The starting design is a 92-residue minibinder modelled against an OsmC family peroxiredoxin from Chloroflexota.

Target: MGELLVVRQNSDFGTVILAAEAEHPSDMELAPVEDIRSLTPYGMLLASLGCCTAIVLHTYAQAHGLLLADVQLRLTYERAFARDCEHCESEEEYQESIKQEITLEGQLSPAERKRLLRVADYCPIHKILSEGIQIKSSLAEETPKAAEQKA

Starting design: GDEEFMLAVLKKHLEVIKRAVEKGNKAIVLIYLPPFKAWFAQFARLLLDDEVRELLEELREVLSSSKMFESVEVIFDPDDPSKLEIILRPRS

This is the structural model for those sequences.
Amino acid sequence: MGELLVVRQNSDFGTVILAAEAEHPSDMELAPVEDIRSLTPYGMLLASLGCCTAIVLHTYAQAHGLLLADVQLRLTYERAFARDCEHCESEEEYQESIKQEITLEGQLSPAERKRLLRVADYCPIHKILSEGIQIKSSLAEETPKAAEQKA
Amino acid sequence: GDEEFMLAVLKKHLEVIKRAVEKGNKAIVLIYLPPFKAWFAQFARLLLDDEVRELLEELREVLSSSKMFESVEVIFDPDDPSKLEIILRPRS
Repeated sequence: MGELLVVRQNSDFGTVILAAEAEHPSDMELAPVEDIRSLTPYGMLLASLGCCTAIVLHTYAQAHGLLLADVQLRLTYERAFARDCEHCESEEEYQESIKQEITLEGQLSPAERKRLLRVADYCPIHKILSEGIQIKSSLAEETPKAAEQKA
Repeated sequence: GDEEFMLAVLKKHLEVIKRAVEKGNKAIVLIYLPPFKAWFAQFARLLLDDEVRELLEELREVLSSSKMFESVEVIFDPDDPSKLEIILRPRS
């Protein structure tokens, strides 16, 4: 099942986050997110990525004199069969991905739009997700007495 | 240079957070803190000590300027920017 999240941000950094209420949403079914507890863990991941991407695009545009007025990022979490697997005979060979559709509004040339698309990759959240990150788990050491009071 | 761009990115995060605080939009505030920490952890060592101090003081002031949180703590380890902690207590 997919997760859909939309980030809209203007050049004054006014930001709205929209989430779908249904499994198969359309843009007309999107509602503003007013409480992060209404998001799933995947929704929070998509929101973090989209928010990070929007800010780097606007910041880059302002630093380089690009006339970017508005950014919309439409993010979905997707599962699909691997394209390269011609001999796959089971559905267990899925490739998971995030699709980020970027809408740039402004007086931008095609070259400037392509340049901004590359800039979207500067986001550290994007880098972590695309390259992977090592996760090490351990149990915390118990702190005497003070830990019991502050639980 | 790259240092100026990274400082600008961090400052723009604070602008987004500030506007969200002004509009009472707690969700935007909380969603923007992980990206801020990620940018900070990656790039803070390229900044001057005064720039880092001013950035974090502004973060603390913005988060504290509303009734959104009962308390705000920003804990910074100058030897390891990845250990930046932002502790927010909700109102009961």

The binder lays two helices against the target. From helix 1, Phe5 rests on the target's Val56, Thr59 and Tyr60, while Lys12, His13 and Val16 cover target Phe13 and Ile55 between them. From helix 2, Ile31 meets target Ile17, Ile36, Ala47 and Cys51, Tyr32 hydrogen-bonds to target Gln9 and the Cys51 backbone, and Trp39 reaches the patch around target Pro124.

All structures and outcomes here come from computation, and none has been measured in an experiment. Each step mutates the template, the best design so far, and is compared with it.

## Step 1

What does Lys12Met/Ile31Trp do to the binder?

Result: The pair is computed to be strongly unfavorable. In the template, Lys12 lies against target Phe13, and Ile31 fits among four nonpolar target side chains. The variant has no reliable pose. Tryptophan may be too bulky for that site, but the lost lysine could also matter.

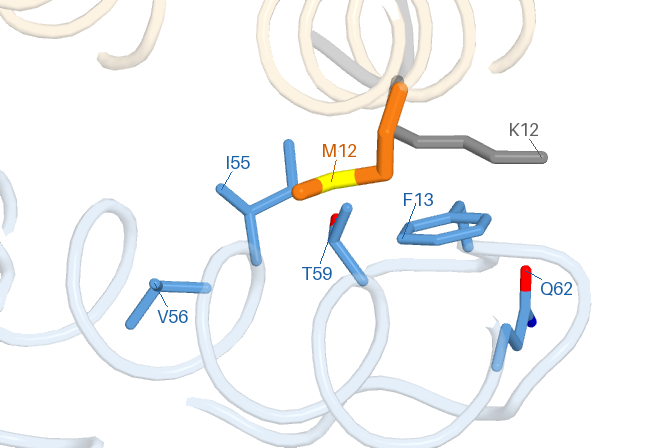
Lys12Met, overlaid on the template's pose near target Phe13, Ile55 and Thr59, with the old side chain gray, the new one orange and target residues blue. Here and below, any dashes link polar atoms that lie close in one sampled model; the text follows the consensus of the predictions, so the two can differ.

## Step 2

How does Ile28Phe fare in helix 2?

Result: It is computed to be unfavorable. Ile28 sits on Thr15 and Ile17 in a target strand, and with phenylalanine the binder cannot be placed confidently. Both residues are hydrophobic, so shape is the likelier problem.

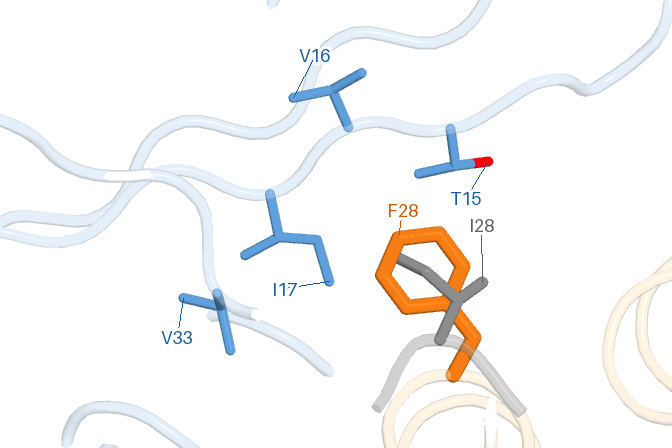
Ile28Phe beside target Thr15, Ile17 and Val33.

## Step 3

What follows from Lys12Leu/Ile28Val?

Result: The combination is computed to be highly unfavorable, and its pose is uncertain. Leucine removes a charge beside target Phe13, while valine shortens the side chain covering target Thr15 and Ile17. Either could be responsible.

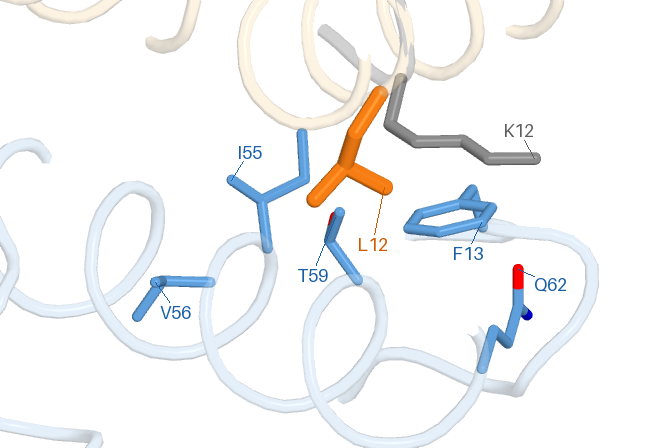
Lys12Leu, overlaid on the template's pose near target Phe13, Ile55 and Thr59.

## Step 4

What is the effect of Arg19Met/Ala27Ile, one mutation in each helix?

Result: The effect is computed to be neutral, so the template stays. Met19 gives up arginine's hydrogen bond to the backbone of target Asp12, but still touches that residue and adds Phe13. Ile27 remains on the target's Val33 and Glu34, trading Asp35 for Ile36. Gains and losses may cancel.

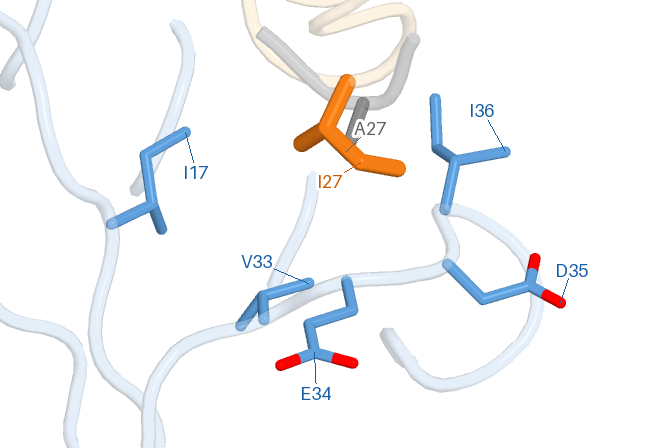
Ala27Ile against target Val33, Glu34, Asp35 and Ile36.

## Step 5

How does the binder respond to Lys12Met/Ala38Met?

Result: The response is computed to be strongly unfavorable. Ala38 only grazes target Pro124 and Ile125, and no dependable pose shows where methionine would go. All three variants that replace Lys12 have now lost their pose, which casts suspicion on that change, though each carries a second mutation.

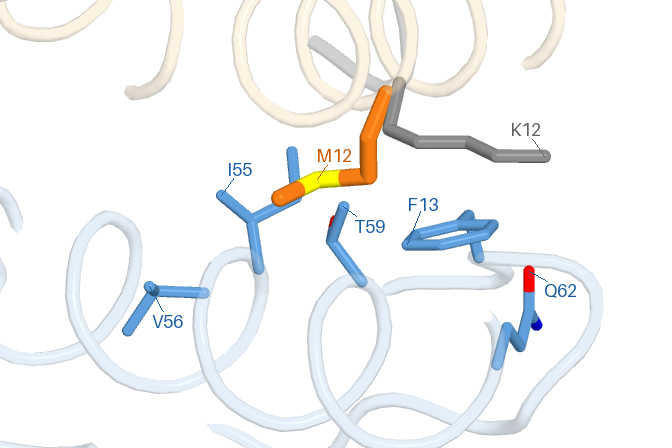
Lys12Met, overlaid on the template's pose beside target Phe13, Ile55 and Thr59.

## Step 6

What does Arg19Gln do in helix 1?

Result: This mutation is computed to be favorable and enters the template. Glutamine keeps the hydrogen bond to the backbone of target Asp12 but drops arginine's packing against it. A shorter, neutral side chain may make that bond more easily, although the contacts alone do not explain the gain.

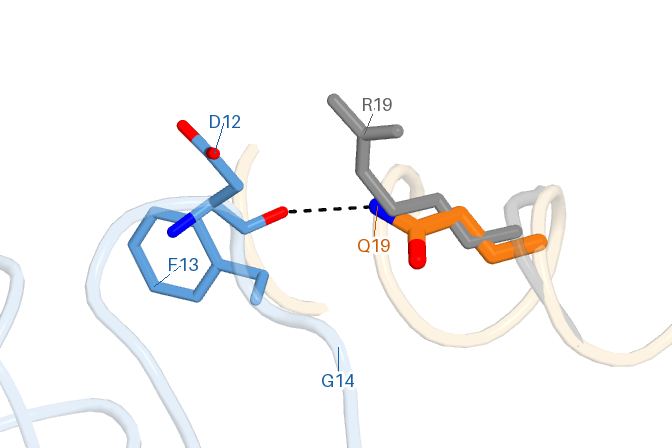
Arg19Gln next to target Asp12, Phe13 and Gly14.

## Step 7

What comes of Lys26Ser in helix 2?

Result: Serine is computed to be favorable and is carried forward with Gln19. Lys26 has no consistent target contact, and Ser26 just brushes target Glu34. Farther along the helix, the binder's Pro35 gains contact with target Ile125, so the benefit may come indirectly from how the helix settles.

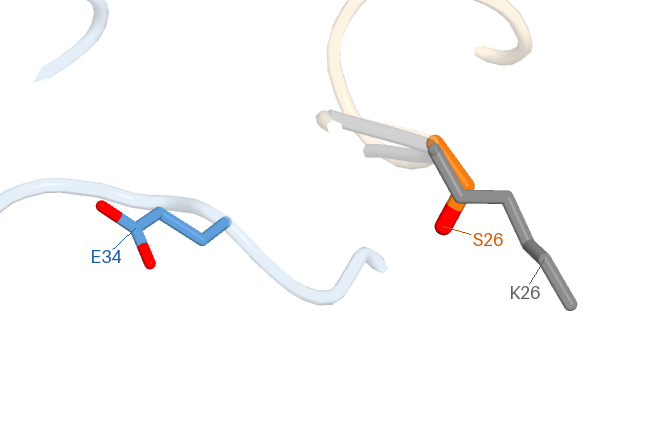
Lys26Ser near target Glu34.

## Step 8

How does Ile31Val/Ala38Lys compare with the template?

Result: It is computed to be far less favorable. Val31 keeps target Ala47 and Cys51 but no longer reaches Ile17 or Ile36. Ala38 rests on target Pro124 in this template, whereas Lys38 only skims Pro124 and Ile128. The binder's Pro35 also loses target Cys52 and Ile125, and Trp39 loses Tyr122. Helix 2 appears to loosen, through either mutation or both.

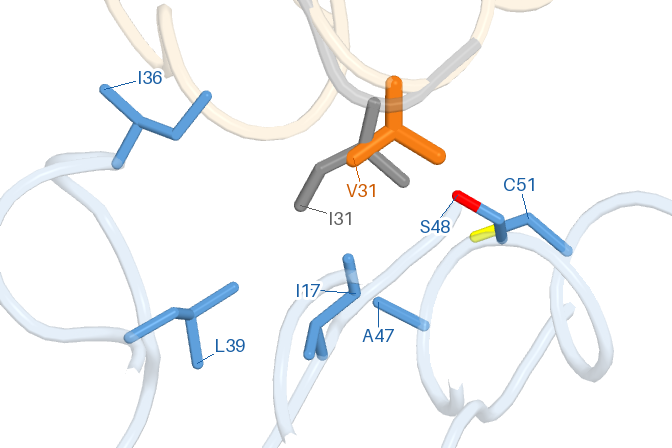
Ile31Val among target Ile17, Ile36, Ala47 and Cys51.

## Step 9

What happens when Val16Ala/Pro35Gly shrinks two side chains?

Result: The computed outcome is about the same, and the template is kept. Ala16 has only a faint touch on target Phe13 and its neighbors. Gly35 leaves target Ser48 and Cys52 and scarcely meets Ile125. Other contacts rearrange: the binder's Ile31 gains target Met44, and Tyr32 swaps its hydrogen bond to the Cys51 backbone for one to Thr15. These shifts may offset the lost packing.

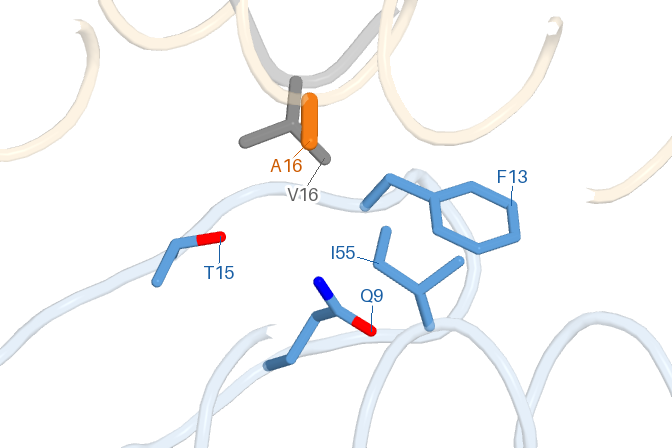
Val16Ala near target Gln9, Phe13, Thr15 and Ile55.

## Step 10

What about Val16Gln on its own?

Result: Glutamine here is computed to be strongly unfavorable. It touches target Phe13 as valine does, and the binder's Tyr32 gains a hydrogen bond to target Thr15. Along helix 1, however, Phe5 loses target Val56, Lys12 loses Ile55, and Gln19 loses its bond to Asp12. Since alanine is tolerated in step 9, added length or polarity may be what unsettles the helix.

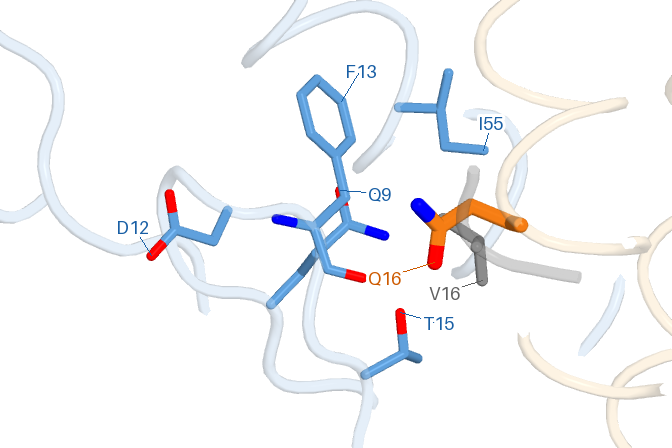
Val16Gln near target Asp12, Phe13 and Ile55.

## Step 11

What does Ala8Glu contribute to helix 1?

Result: The mutation is computed to be neutral and is not kept. Alanine hardly reaches target Thr59, while glutamate lies against it. Elsewhere, the binder's Ile31 loses target Ile36. Position 8 seems to have room for a longer side chain, though this one brings no net gain.

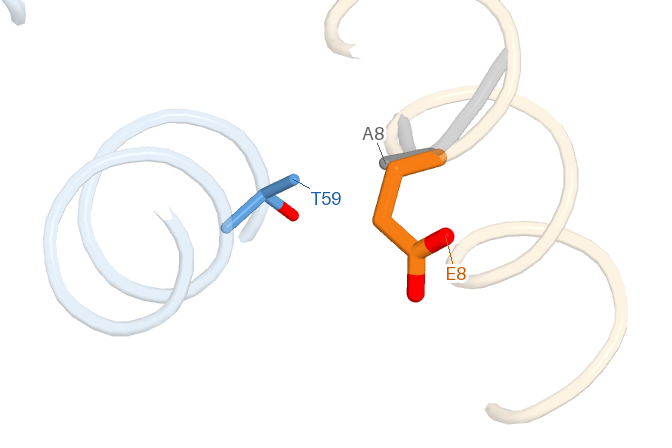
Ala8Glu beside target Thr59.

## Step 12

How does Phe5Thr affect the start of helix 1?

Result: The swap is computed to be highly unfavorable. Phenylalanine spans target Val56, Thr59 and Tyr60, but threonine only brushes Thr59 and Ala63. The binder's Ile31 also loses target Ile36. The large ring probably anchors this end of the helix, covering surface that a small polar residue cannot.

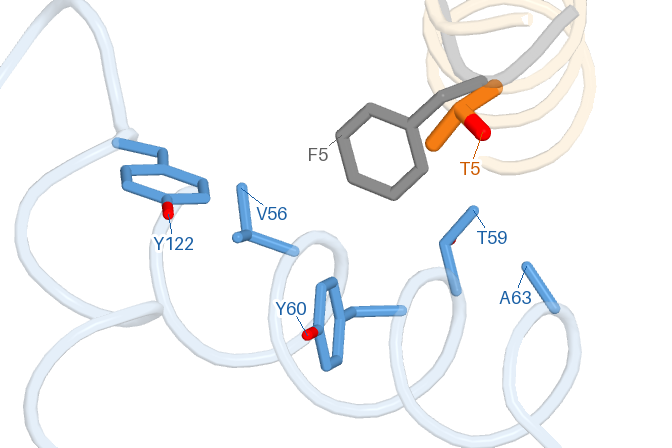
Phe5Thr facing target Val56, Thr59, Tyr60 and Ala63.

## Step 13

What happens with Pro35Asp in the middle of helix 2?

Result: It is computed to make little difference, and proline stays. Aspartate retains target Cys52 but loses Ser48 and Ile125. The binder's Ala27 gains a backbone-to-backbone hydrogen bond with target Glu34, while Ile31 loses Ile17 and Ile36, and Phe5 loses Val56. Together with step 9, this suggests that proline is dispensable.

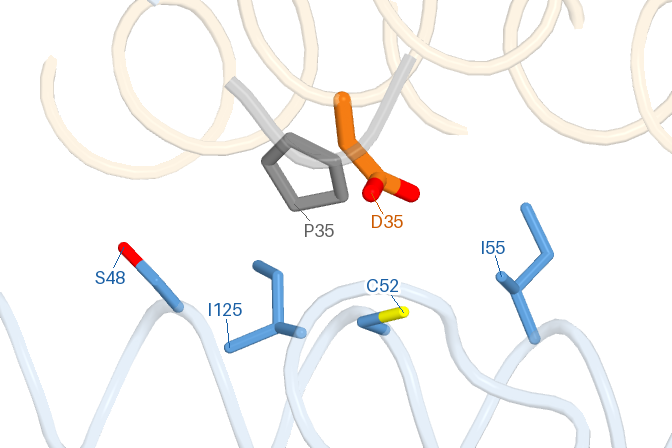
Pro35Asp near target Ser48, Cys52 and Ile125.

## Step 14

How does Tyr32Arg play out?

Result: Arginine is computed to be strongly unfavorable. It preserves the hydrogen bond to the target's Cys51 backbone and the packing on Cys51 and Ile55, but misses Gln9. The binder's Phe5 also loses target Val56. The likely costs are the missing Gln9 bond and a flexible, charged chain where a flat ring met nonpolar surface.

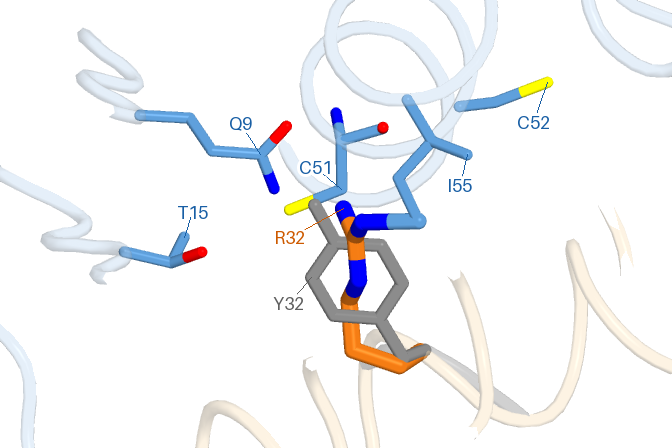
Tyr32Arg among target Gln9, Cys51 and Ile55.

## Step 15

What do the two aromatic residues of Lys12Tyr/Ile31Phe bring?

Result: Together they are computed to be highly unfavorable, with no trustworthy pose. In the template, Lys12 stretches across target Phe13, Ile55 and Thr59, and Ile31 sits among Ile17, Ile36, Ala47 and Cys51. Rings may crowd either site. As in step 1, the two effects cannot be separated.

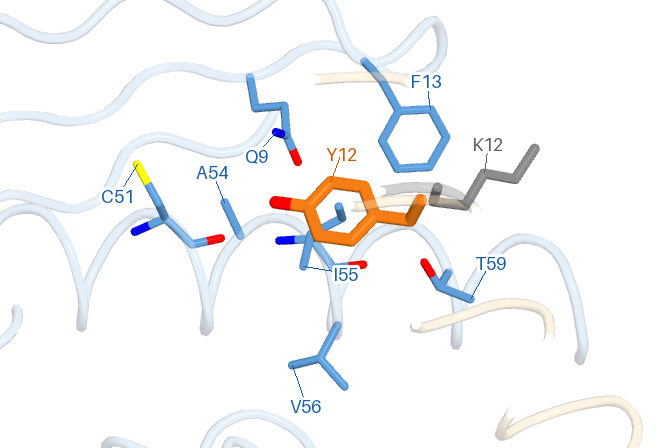
Lys12Tyr, overlaid on the template's pose near target Phe13, Ile55 and Thr59.

## Step 16

Where does Ala27Glu/Trp39Phe leave the design?

Result: This variant is computed to be much less favorable, and its placement is uncertain. Ala27 lies against the target stretch from Val33 to Ile36, where acidic Glu34 and Asp35 could repel glutamate. Trp39 covers target Val56, Tyr122, Cys123 and Pro124, which a smaller ring may not span. Neither explanation is tested alone.

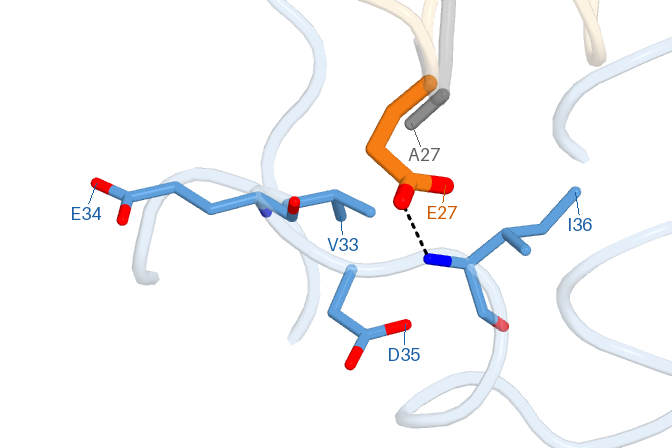
Ala27Glu facing target Val33, Glu34, Asp35 and Ile36.

## Step 17

What does Ala8Leu/Pro34Phe change?

Result: The pair is computed to be favorable and becomes the template. Leu8 packs against target Thr59, which alanine hardly reached. Phe34 settles on target Ile125, where proline only grazed Ser48 and Ile125. Both turn marginal contacts into hydrophobic packing, a plausible source of the gain, but neither can be credited separately.

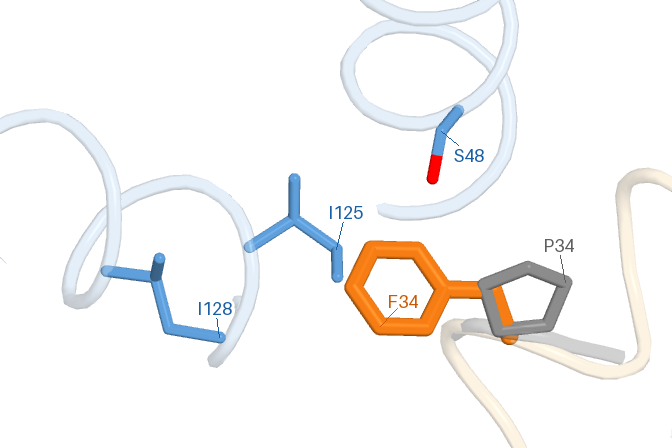
Pro34Phe near target Ser48, Ile125 and Ile128.

## The resulting design

The best design overall carries Ala8Leu/Arg19Gln/Lys26Ser/Pro34Phe. It is computed to be far more favorable than the start, and its interface is predicted with confidence.

Final design: GDEEFMLLVLKKHLEVIKQAVEKGNSAIVLIYLFPFKAWFAQFARLLLDDEVRELLEELREVLSSSKMFESVEVIFDPDDPSKLEIILRPRS

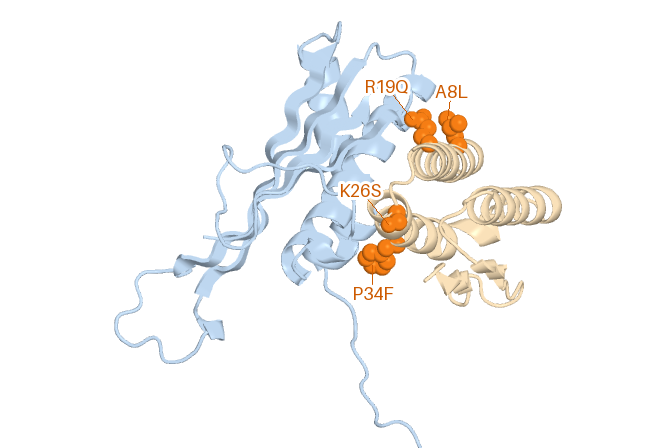
The final complex, with the target pale blue, the binder pale orange and the side chains that differ from the start as orange spheres.

## What this target wants

The predictions favor a largely hydrophobic face with a few well-placed hydrogen bonds. The clearest evidence supports a large ring at binder position 5, over target Val56, Thr59 and Tyr60, and tyrosine at 32, bonding to target Gln9 and the Cys51 backbone. They also favor isoleucine at 28 on the target strand, a small nonpolar residue at 16 by target Phe13, and glutamine at 19 for the Asp12 backbone. Lys12, Ile31, Ala38 and Trp39 look worth keeping, although they were only changed in pairs.

The computed gains lie around this core: Gln19, Ser26, and Leu8 with Phe34 reaching target Thr59 and Ile125. Binder position 35 appears tolerant.

The predictions argue against threonine at binder position 5, glutamine at 16, phenylalanine at 28 and arginine at 32. More tentatively, they discourage resizing Ile31, giving Lys12 a hydrophobic replacement, lengthening Ala38, and placing an acid at 27 beside the target's Glu34 and Asp35.